# Fitting a minibinder to an ArsR family regulator

An exposed protein helix poses a mixed chemical problem. Oily side chains gain from being buried, while the charged and polar groups beside them need water or a suitable partner. The target here, an ArsR family transcriptional regulator, offers such a surface to a 92-residue binder with three helices.

Target sequence: MHEDVEEKIVCLLEEILKWIRFQGWRNVKDVLIDVLTDDLSKLIYHYSDGRSSREIAQKVSVSHVTVLRYWRKWAKVGIVEPIRVGGGTRYRKMFELEDFGIEVPEMEKEAEA

Starting binder: SELEKEKKAVKFLERFKEKVKESFFEGEKLSDFDFEFEEDEDPNEMYEIVDEFLGKIAKMRPNTKQSELDRFSLKFLLKQQIAKDEERKRRQ

Structure prediction before any mutation:
Amino acid sequence: MHEDVEEKIVCLLEEILKWIRFQGWRNVKDVLIDVLTDDLSKLIYHYSDGRSSREIAQKVSVSHVTVLRYWRKWAKVGIVEPIRVGGGTRYRKMFELEDFGIEVPEMEKEAEA
Amino acid sequence: SELEKEKKAVKFLERFKEKVKESFFEGEKLSDFDFEFEEDEDPNEMYEIVDEFLGKIAKMRPNTKQSELDRFSLKFLLKQQIAKDEERKRRQ
């Protein structure tokens, strides 16, 4: 009896997860589009891959305080996760924008490579 | 009593599954998704059971980025519904 009920819970959750997969991509994409409204926010999000706020700020030519404000906003929404690095807290993106069909803007500076 | 909680969870999950499917076919946005808990459903108890069993599934299945996203999305969605339920109860 317990085993039958627990198997049913697992079965139902696995079915729900399949439907969430279809709905989840659209829901996550909707959140990303609603929150990442301009090229700057998309760039900062894209570069939030374990880099420090100062590294990101230097790369996109903004203050590190701006990056911290974005991180706090995004943590509340649930699209970044905290990570511990060297006694500090950084925020890492949970999603790749390209996976959701969201283009990462190009930086205006030409690279000499 | 654990069995009774789990039986309630089955009924809850059957209803939740049908609502998620309906939302998919209607093209509903995340912000518009609205699941109402019944009076005999404790939202926090349902969340705890879901979280426990998602943890079991994660141990039984290969852990991929997609599977992590799926489980995260379900928990996120459920948390949003609990928050909406709490808001409705405050306004009553």

All structures and effects on binding come from computer modelling, not from measurement. Each step mutates the parent, meaning the best design so far. Residues belong to the binder unless marked as the target's.

## Step 1: L13Q, V50I

Q: What happens with L13Q in the first helix and V50I in the second?

A: The modelled interaction gets much weaker, and the parent stays. L13 lay among target I9, L12, L13 and I16, while V50 met target L13. The variant cannot be placed reliably, so its contacts are unknown. A polar amide plausibly suits this oily patch poorly, though the larger I50 may contribute.

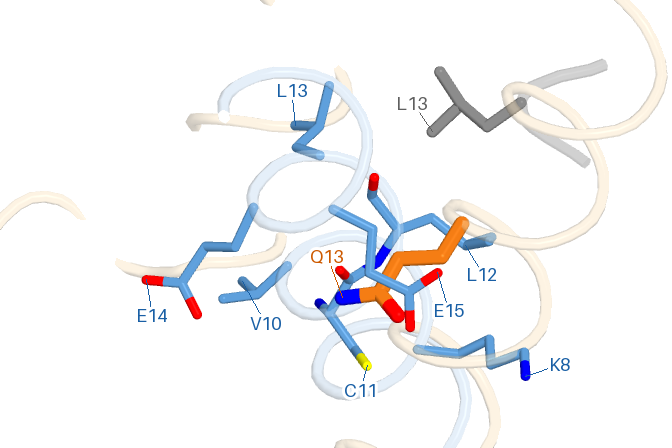
L13Q on the parent's pose near target L12 and L13, with the old side chain gray, the new one orange and target residues blue. Only one of the repeated predictions is pictured each time, with dashes for its possible hydrogen bonds; only those that persist from model to model count as bonds in the text.

## Step 2: L13N, K17L, K21V

Q: How does the first helix respond to L13N, K17L and K21V?

A: Predicted affinity decreases sharply, again without a trustworthy pose. Position 13 turns polar, and leucine cannot reproduce the salt bridge from K17 to target E15. Valine also has less reach than K21, which rested against target W19. Any of these could matter.

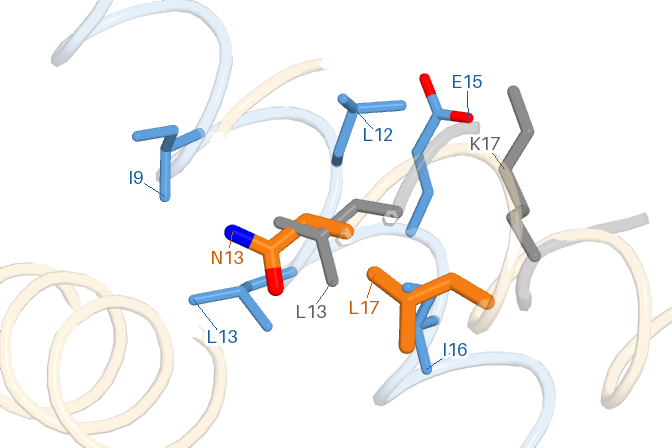
K17L and L13N overlaid on the parent's pose, with target I9, L12, L13, E15 and I16.

## Step 3: G27L, E28W, I57V

Q: What comes of G27L and E28W in the loop, plus I57V in the second helix?

A: This is expected to be a far weaker binder. L27 reaches target R26, and W28 makes a backbone hydrogen bond to target Q23. However, the shorter V57 leaves target V10 and L13 for target E14, and L30 loses target N27. The new loop contacts apparently cannot offset the losses.

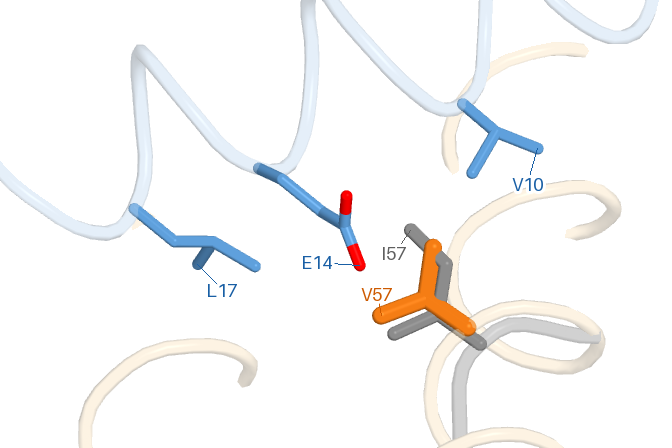
I57V near target V10, E14 and L17, with the parent laid onto the new pose.

## Step 4: F24Y, R61E, L77E

Q: Do F24Y, R61E and L77E change the prediction?

A: Together they are predicted to be harmless, with no real gain, so the parent stays. Y24 keeps target W19 and F22 and adds target Q23. E61 replaces a salt bridge to target E14 with like charges side by side, and E77 gives up a marginal contact with target I20. That bridge may be dispensable, or Y24 may compensate.

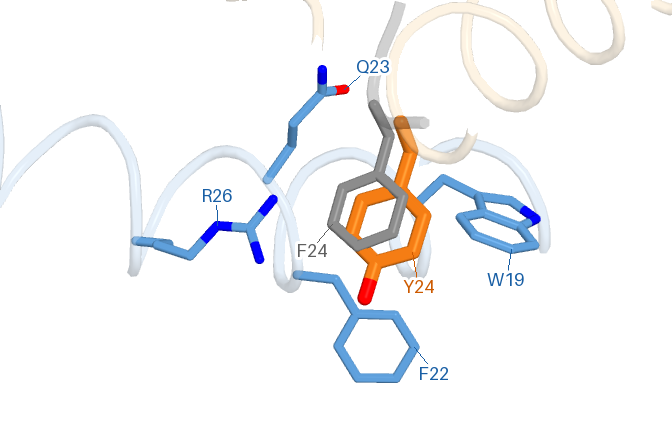
F24Y beside target W19, F22 and Q23, with the parent laid onto the new pose.

## Step 5: E6Y, L74Y

Q: What do the tyrosines of E6Y and L74Y do?

A: Predicted affinity is about unchanged, and neither is kept. Y6 removes a negative charge near target E6 and adds contact with target V5. In the third helix, Y74 retains target I16 and I20 but exchanges target L17 for target L13. This hydrophobic patch seems able to accommodate a ring.

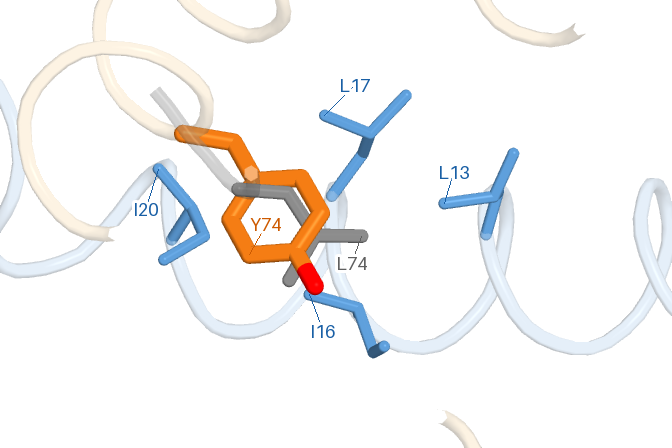
L74Y among target L13, I16, L17 and I20.

## Step 6: F25Y, E28V, F76L

Q: How does the design fare with F25Y, E28V and F76L?

A: It is predicted to bind more tightly and becomes the parent. F76 only grazed target V77, whereas L76 settles against target V28, V31 and G78, perhaps because leucine fits where a rigid ring cannot. The backbones of V28 and L30 now hydrogen-bond to target Q23, and Y25 keeps target W19. No single mutation can claim the gain.

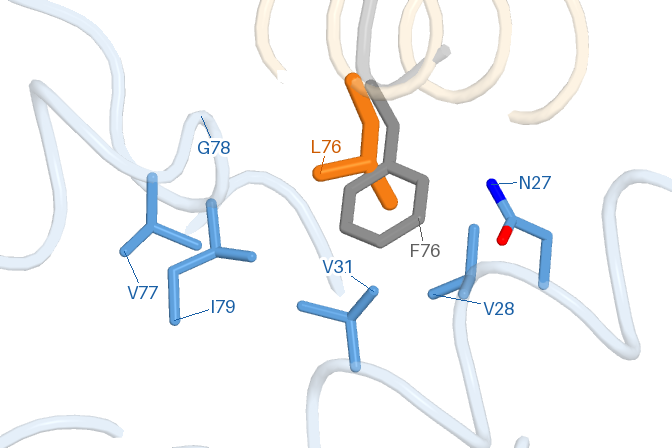
F76L near target V28, V31, V77 and G78, with the earlier binder laid onto the new pose.

## Step 7: L3P, L30E, F53Y

Q: What follows from L3P, L30E and F53Y?

A: The modelled interaction gets weaker. Proline, a poor fit for most helical positions, loses the contact L3 had with target V5. E30 withdraws from target Q23 and N27, and the loop's backbone hydrogen bonds to target Q23 disappear. Y53 adds target V10, but this seems insufficient.

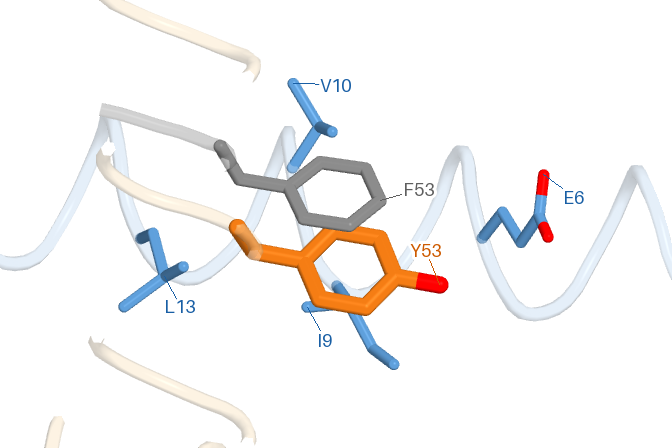
F53Y beside target E6, I9, V10 and L13.

## Step 8: E6Y, F33L

Q: What is the effect of pairing E6Y with F33L?

A: The pair is predicted to be helpful and is carried forward. Y6 still lies against target E6 and I9, giving up a hydrogen bond to target H2 but removing a likely charge repulsion. Position 33 has no lasting target contact before or after. Elsewhere, L76 gains target F95. Since E6Y also appeared in the neutral step 5, its own contribution is uncertain.

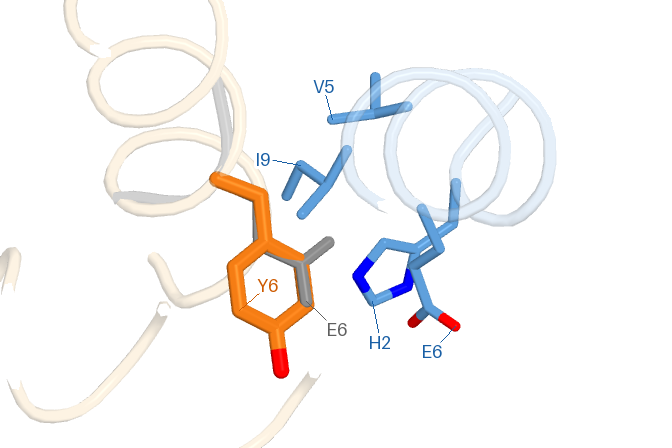
E6Y near target H2, V5, E6 and I9.

## Step 9: F16V, L30N, Q66R

Q: Where do F16V, L30N and Q66R take the design?

A: It is predicted to bind much more weakly. V16 still meets target I16, but with a smaller side chain. N30 only brushes target Q23 and N27, where leucine sat firmly, and R66 brings a positive charge beside target R21. Reduced burial and repulsion are both plausible causes.

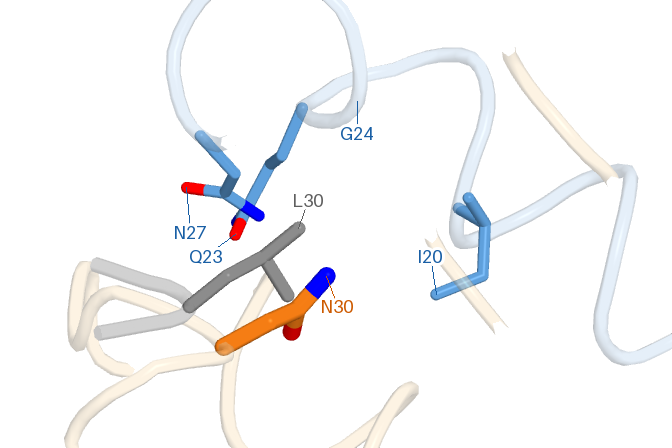
L30N near target I20, Q23, G24 and N27.

## Step 10: L13F, L69I, R71Y

Q: How do L13F, L69I and R71Y play out?

A: Predicted affinity decreases. F13 keeps target I9, L12 and L13, yet V50 and L54 lose target L13, suggesting that the ring crowds its neighbours. I69 retains target F100 but loses target F95, while Y71 meets target L17 as arginine did. Shape may matter as much as oiliness.

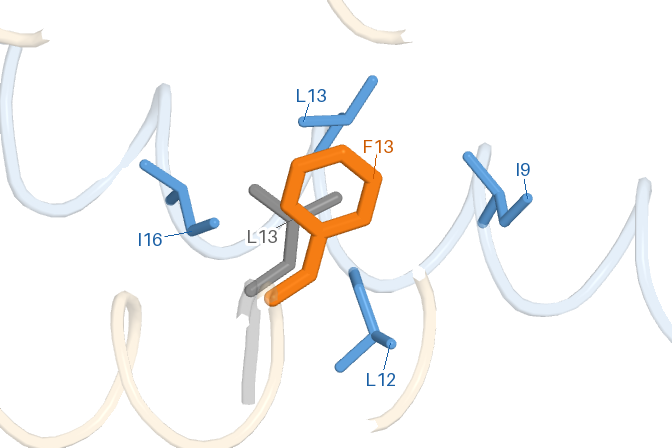
L13F among target I9, L12, L13 and I16.

## Step 11: V10A, L69A, F72Y

Q: What results from V10A, L69A and F72Y?

A: The set is predicted to be very harmful. A10 scarcely reaches target K8 and I9, which valine covered. A69 loses target F95 and F100, and Y72 no longer holds target E81, M94 or F95. Loosening both the first and third helices probably outweighs a new salt bridge from E14 to target K8.

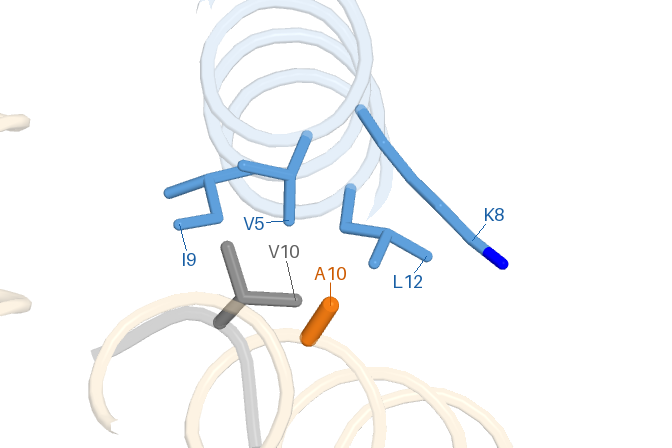
V10A near target V5, K8, I9 and L12.

## Step 12: Q66K, F72K, L76A

Q: How does the third helix take Q66K, F72K and L76A?

A: The modelled interaction stays about as strong, and the parent remains. K66 moves from target R21 to target W25. K72 keeps target M94 and F95, presumably through its long carbon chain, and hydrogen-bonds to the backbone of target M94. A76 loses target V28 and V31, while V20 and L30 gain target I20. Gains and losses may cancel.

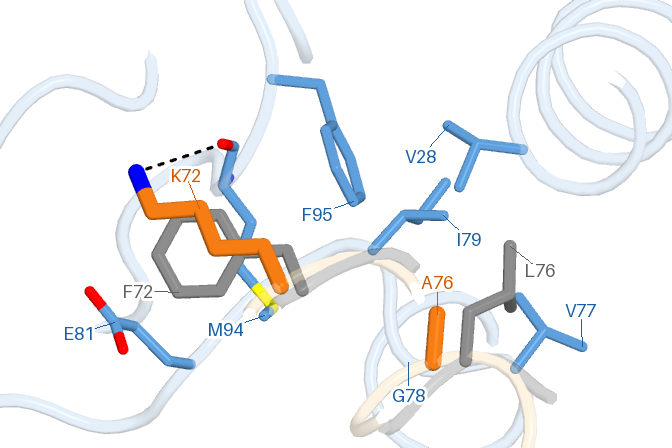
L76A and F72K near target V28, G78, E81, M94 and F95.

## Step 13: K21S, R71A, K75E

Q: What happens on making K21S, R71A and K75E?

A: The variant is expected to be a weaker binder. S21 still touches target W19, but A71 nearly loses target L17. E75 forfeits the salt bridge to target E81 and most contact with target M94. Long basic side chains may serve here through their nonpolar stems as well as their charges.

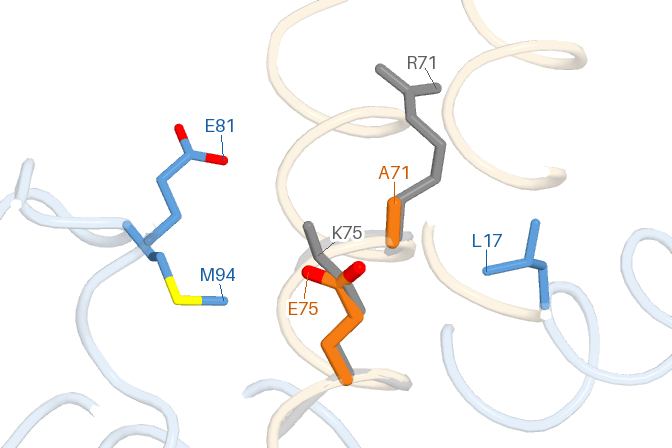
K75E and R71A with target L17, E81 and M94.

## Step 14: S31E, S73K, Q80K

Q: What do the charges introduced by S31E, S73K and Q80K do?

A: Predicted affinity decreases greatly. K73 presses against oily target I20, where the small serine made only light contact, so crowding or a buried charge may be costly. K80 loses the hydrogen bond from Q80 to target N27. E31 finds no stable partner, and L30 also loses target N27.

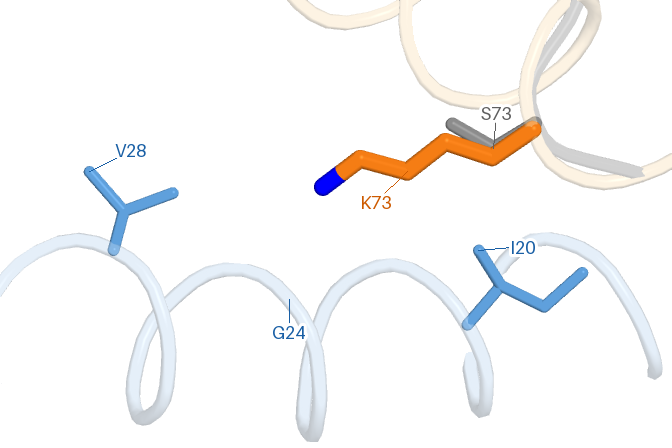
S73K near target I20, G24 and V28, with the parent laid onto the new pose.

## Step 15: V20Y, F53M, L76V

Q: What is the outcome of V20Y, F53M and L76V?

A: The design is predicted to bind far more weakly. Y20 engages target W19 and I20, which valine only skimmed, and hydrogen-bonds to target Q23. M53 loses target V10, and V76 loses all steady contact. Alanine at 76 was tolerated in step 12, so shortening alone is a doubtful explanation. Valine's branching or the bulk of Y20 could be involved.

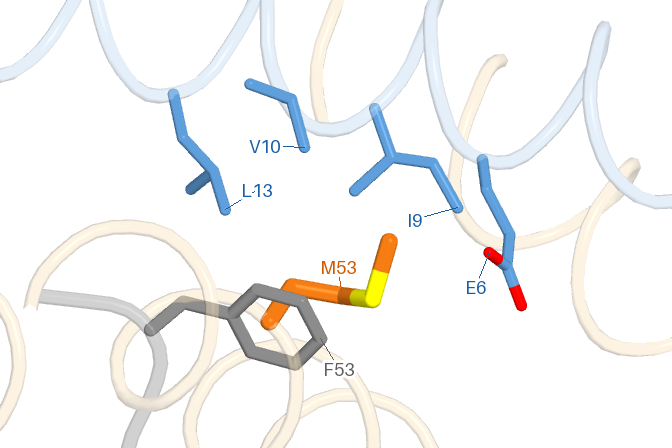
F53M beside target E6, I9, V10 and L13.

## Step 16: Y6E, K29R, E68K

Q: What do Y6E, K29R and E68K bring?

A: The result is expected to be a stronger binder and becomes the parent. Restored E6 regains its hydrogen bond to target H2, despite sitting near target E6. Position 29 still only grazes target Q23, and position 68 has no steady partner. The contacts do not clearly explain the gain, and both directions of the swap at position 6 have now accompanied improvements.

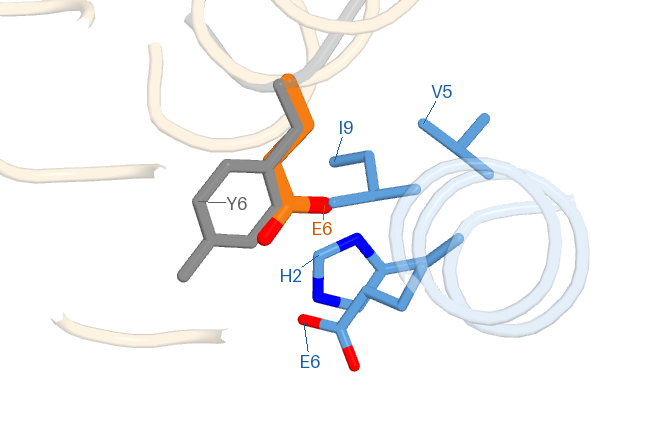
Y6E near target H2, V5, E6 and I9.

## Step 17: F24Y, Y25I, Q80I

Q: How does the design respond to F24Y, Y25I and Q80I?

A: The modelled interaction gets far weaker, and the parent stays. Y24 adds target Q23, as in the neutral step 4, so suspicion falls more on its companions. I25 loses target W19, which both aromatic residues reached. I80 cannot make glutamine's hydrogen bond to target N27, and L30 loses its backbone bond to target Q23.

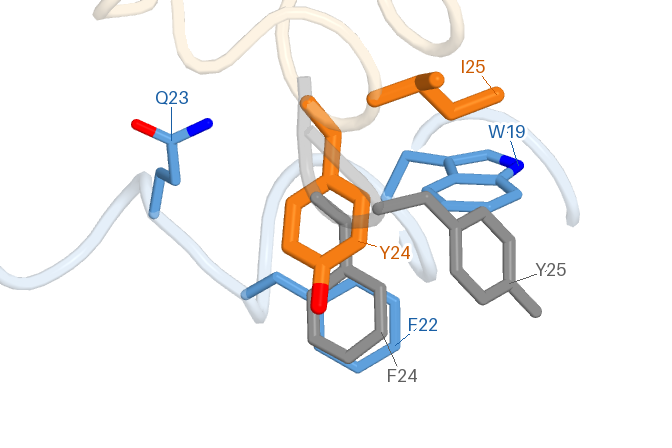
F24Y and Y25I beside target W19, F22 and Q23.

## What this target wants

The best design comes from step 16 and carries F25Y, E28V, K29R, F33L, E68K and F76L. It has a confidently modelled interface and is predicted to bind far more tightly than the start.

Final binder: SELEKEKKAVKFLERFKEKVKESFYEGVRLSDLDFEFEEDEDPNEMYEIVDEFLGKIAKMRPNTKQSKLDRFSLKLLLKQQIAKDEERKRRQ

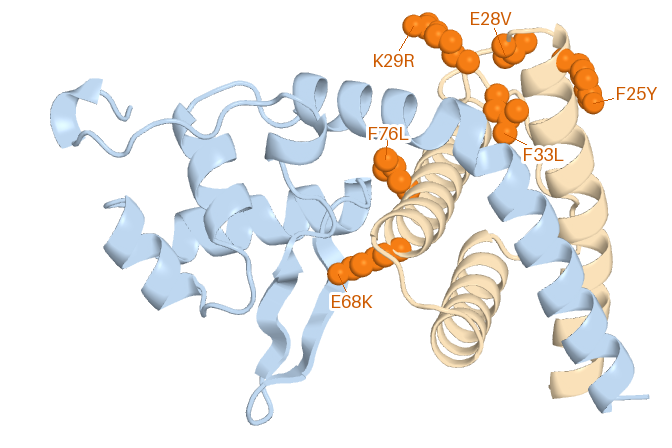
The final complex, with the target pale blue, the binder pale orange and side chains changed from the start as orange spheres.

Because mutations came in groups, preferences at single positions are inferences. The predictions favor well-fitted hydrophobic side chains along the target helix running from I9 to I20, supplied by V10, L13, F16, F53, I57 and L74. They also favor aromatic rings at 24 and 25 against target W19, and leucine at 69 against target F95 and F100. L76 covers target V28 and V31, though alanine was tolerated in one combination.

Around that core, the favored designs keep K17 paired with target E15, long basic residues at 71 and 75, and L30 and Q80 beside target N27. Positions 6, 61 and 72 appear more flexible. The predictions argue against polar residues at 13 or 30, a bulky charge at 73, and trimming side chains that cover the target's oily surface.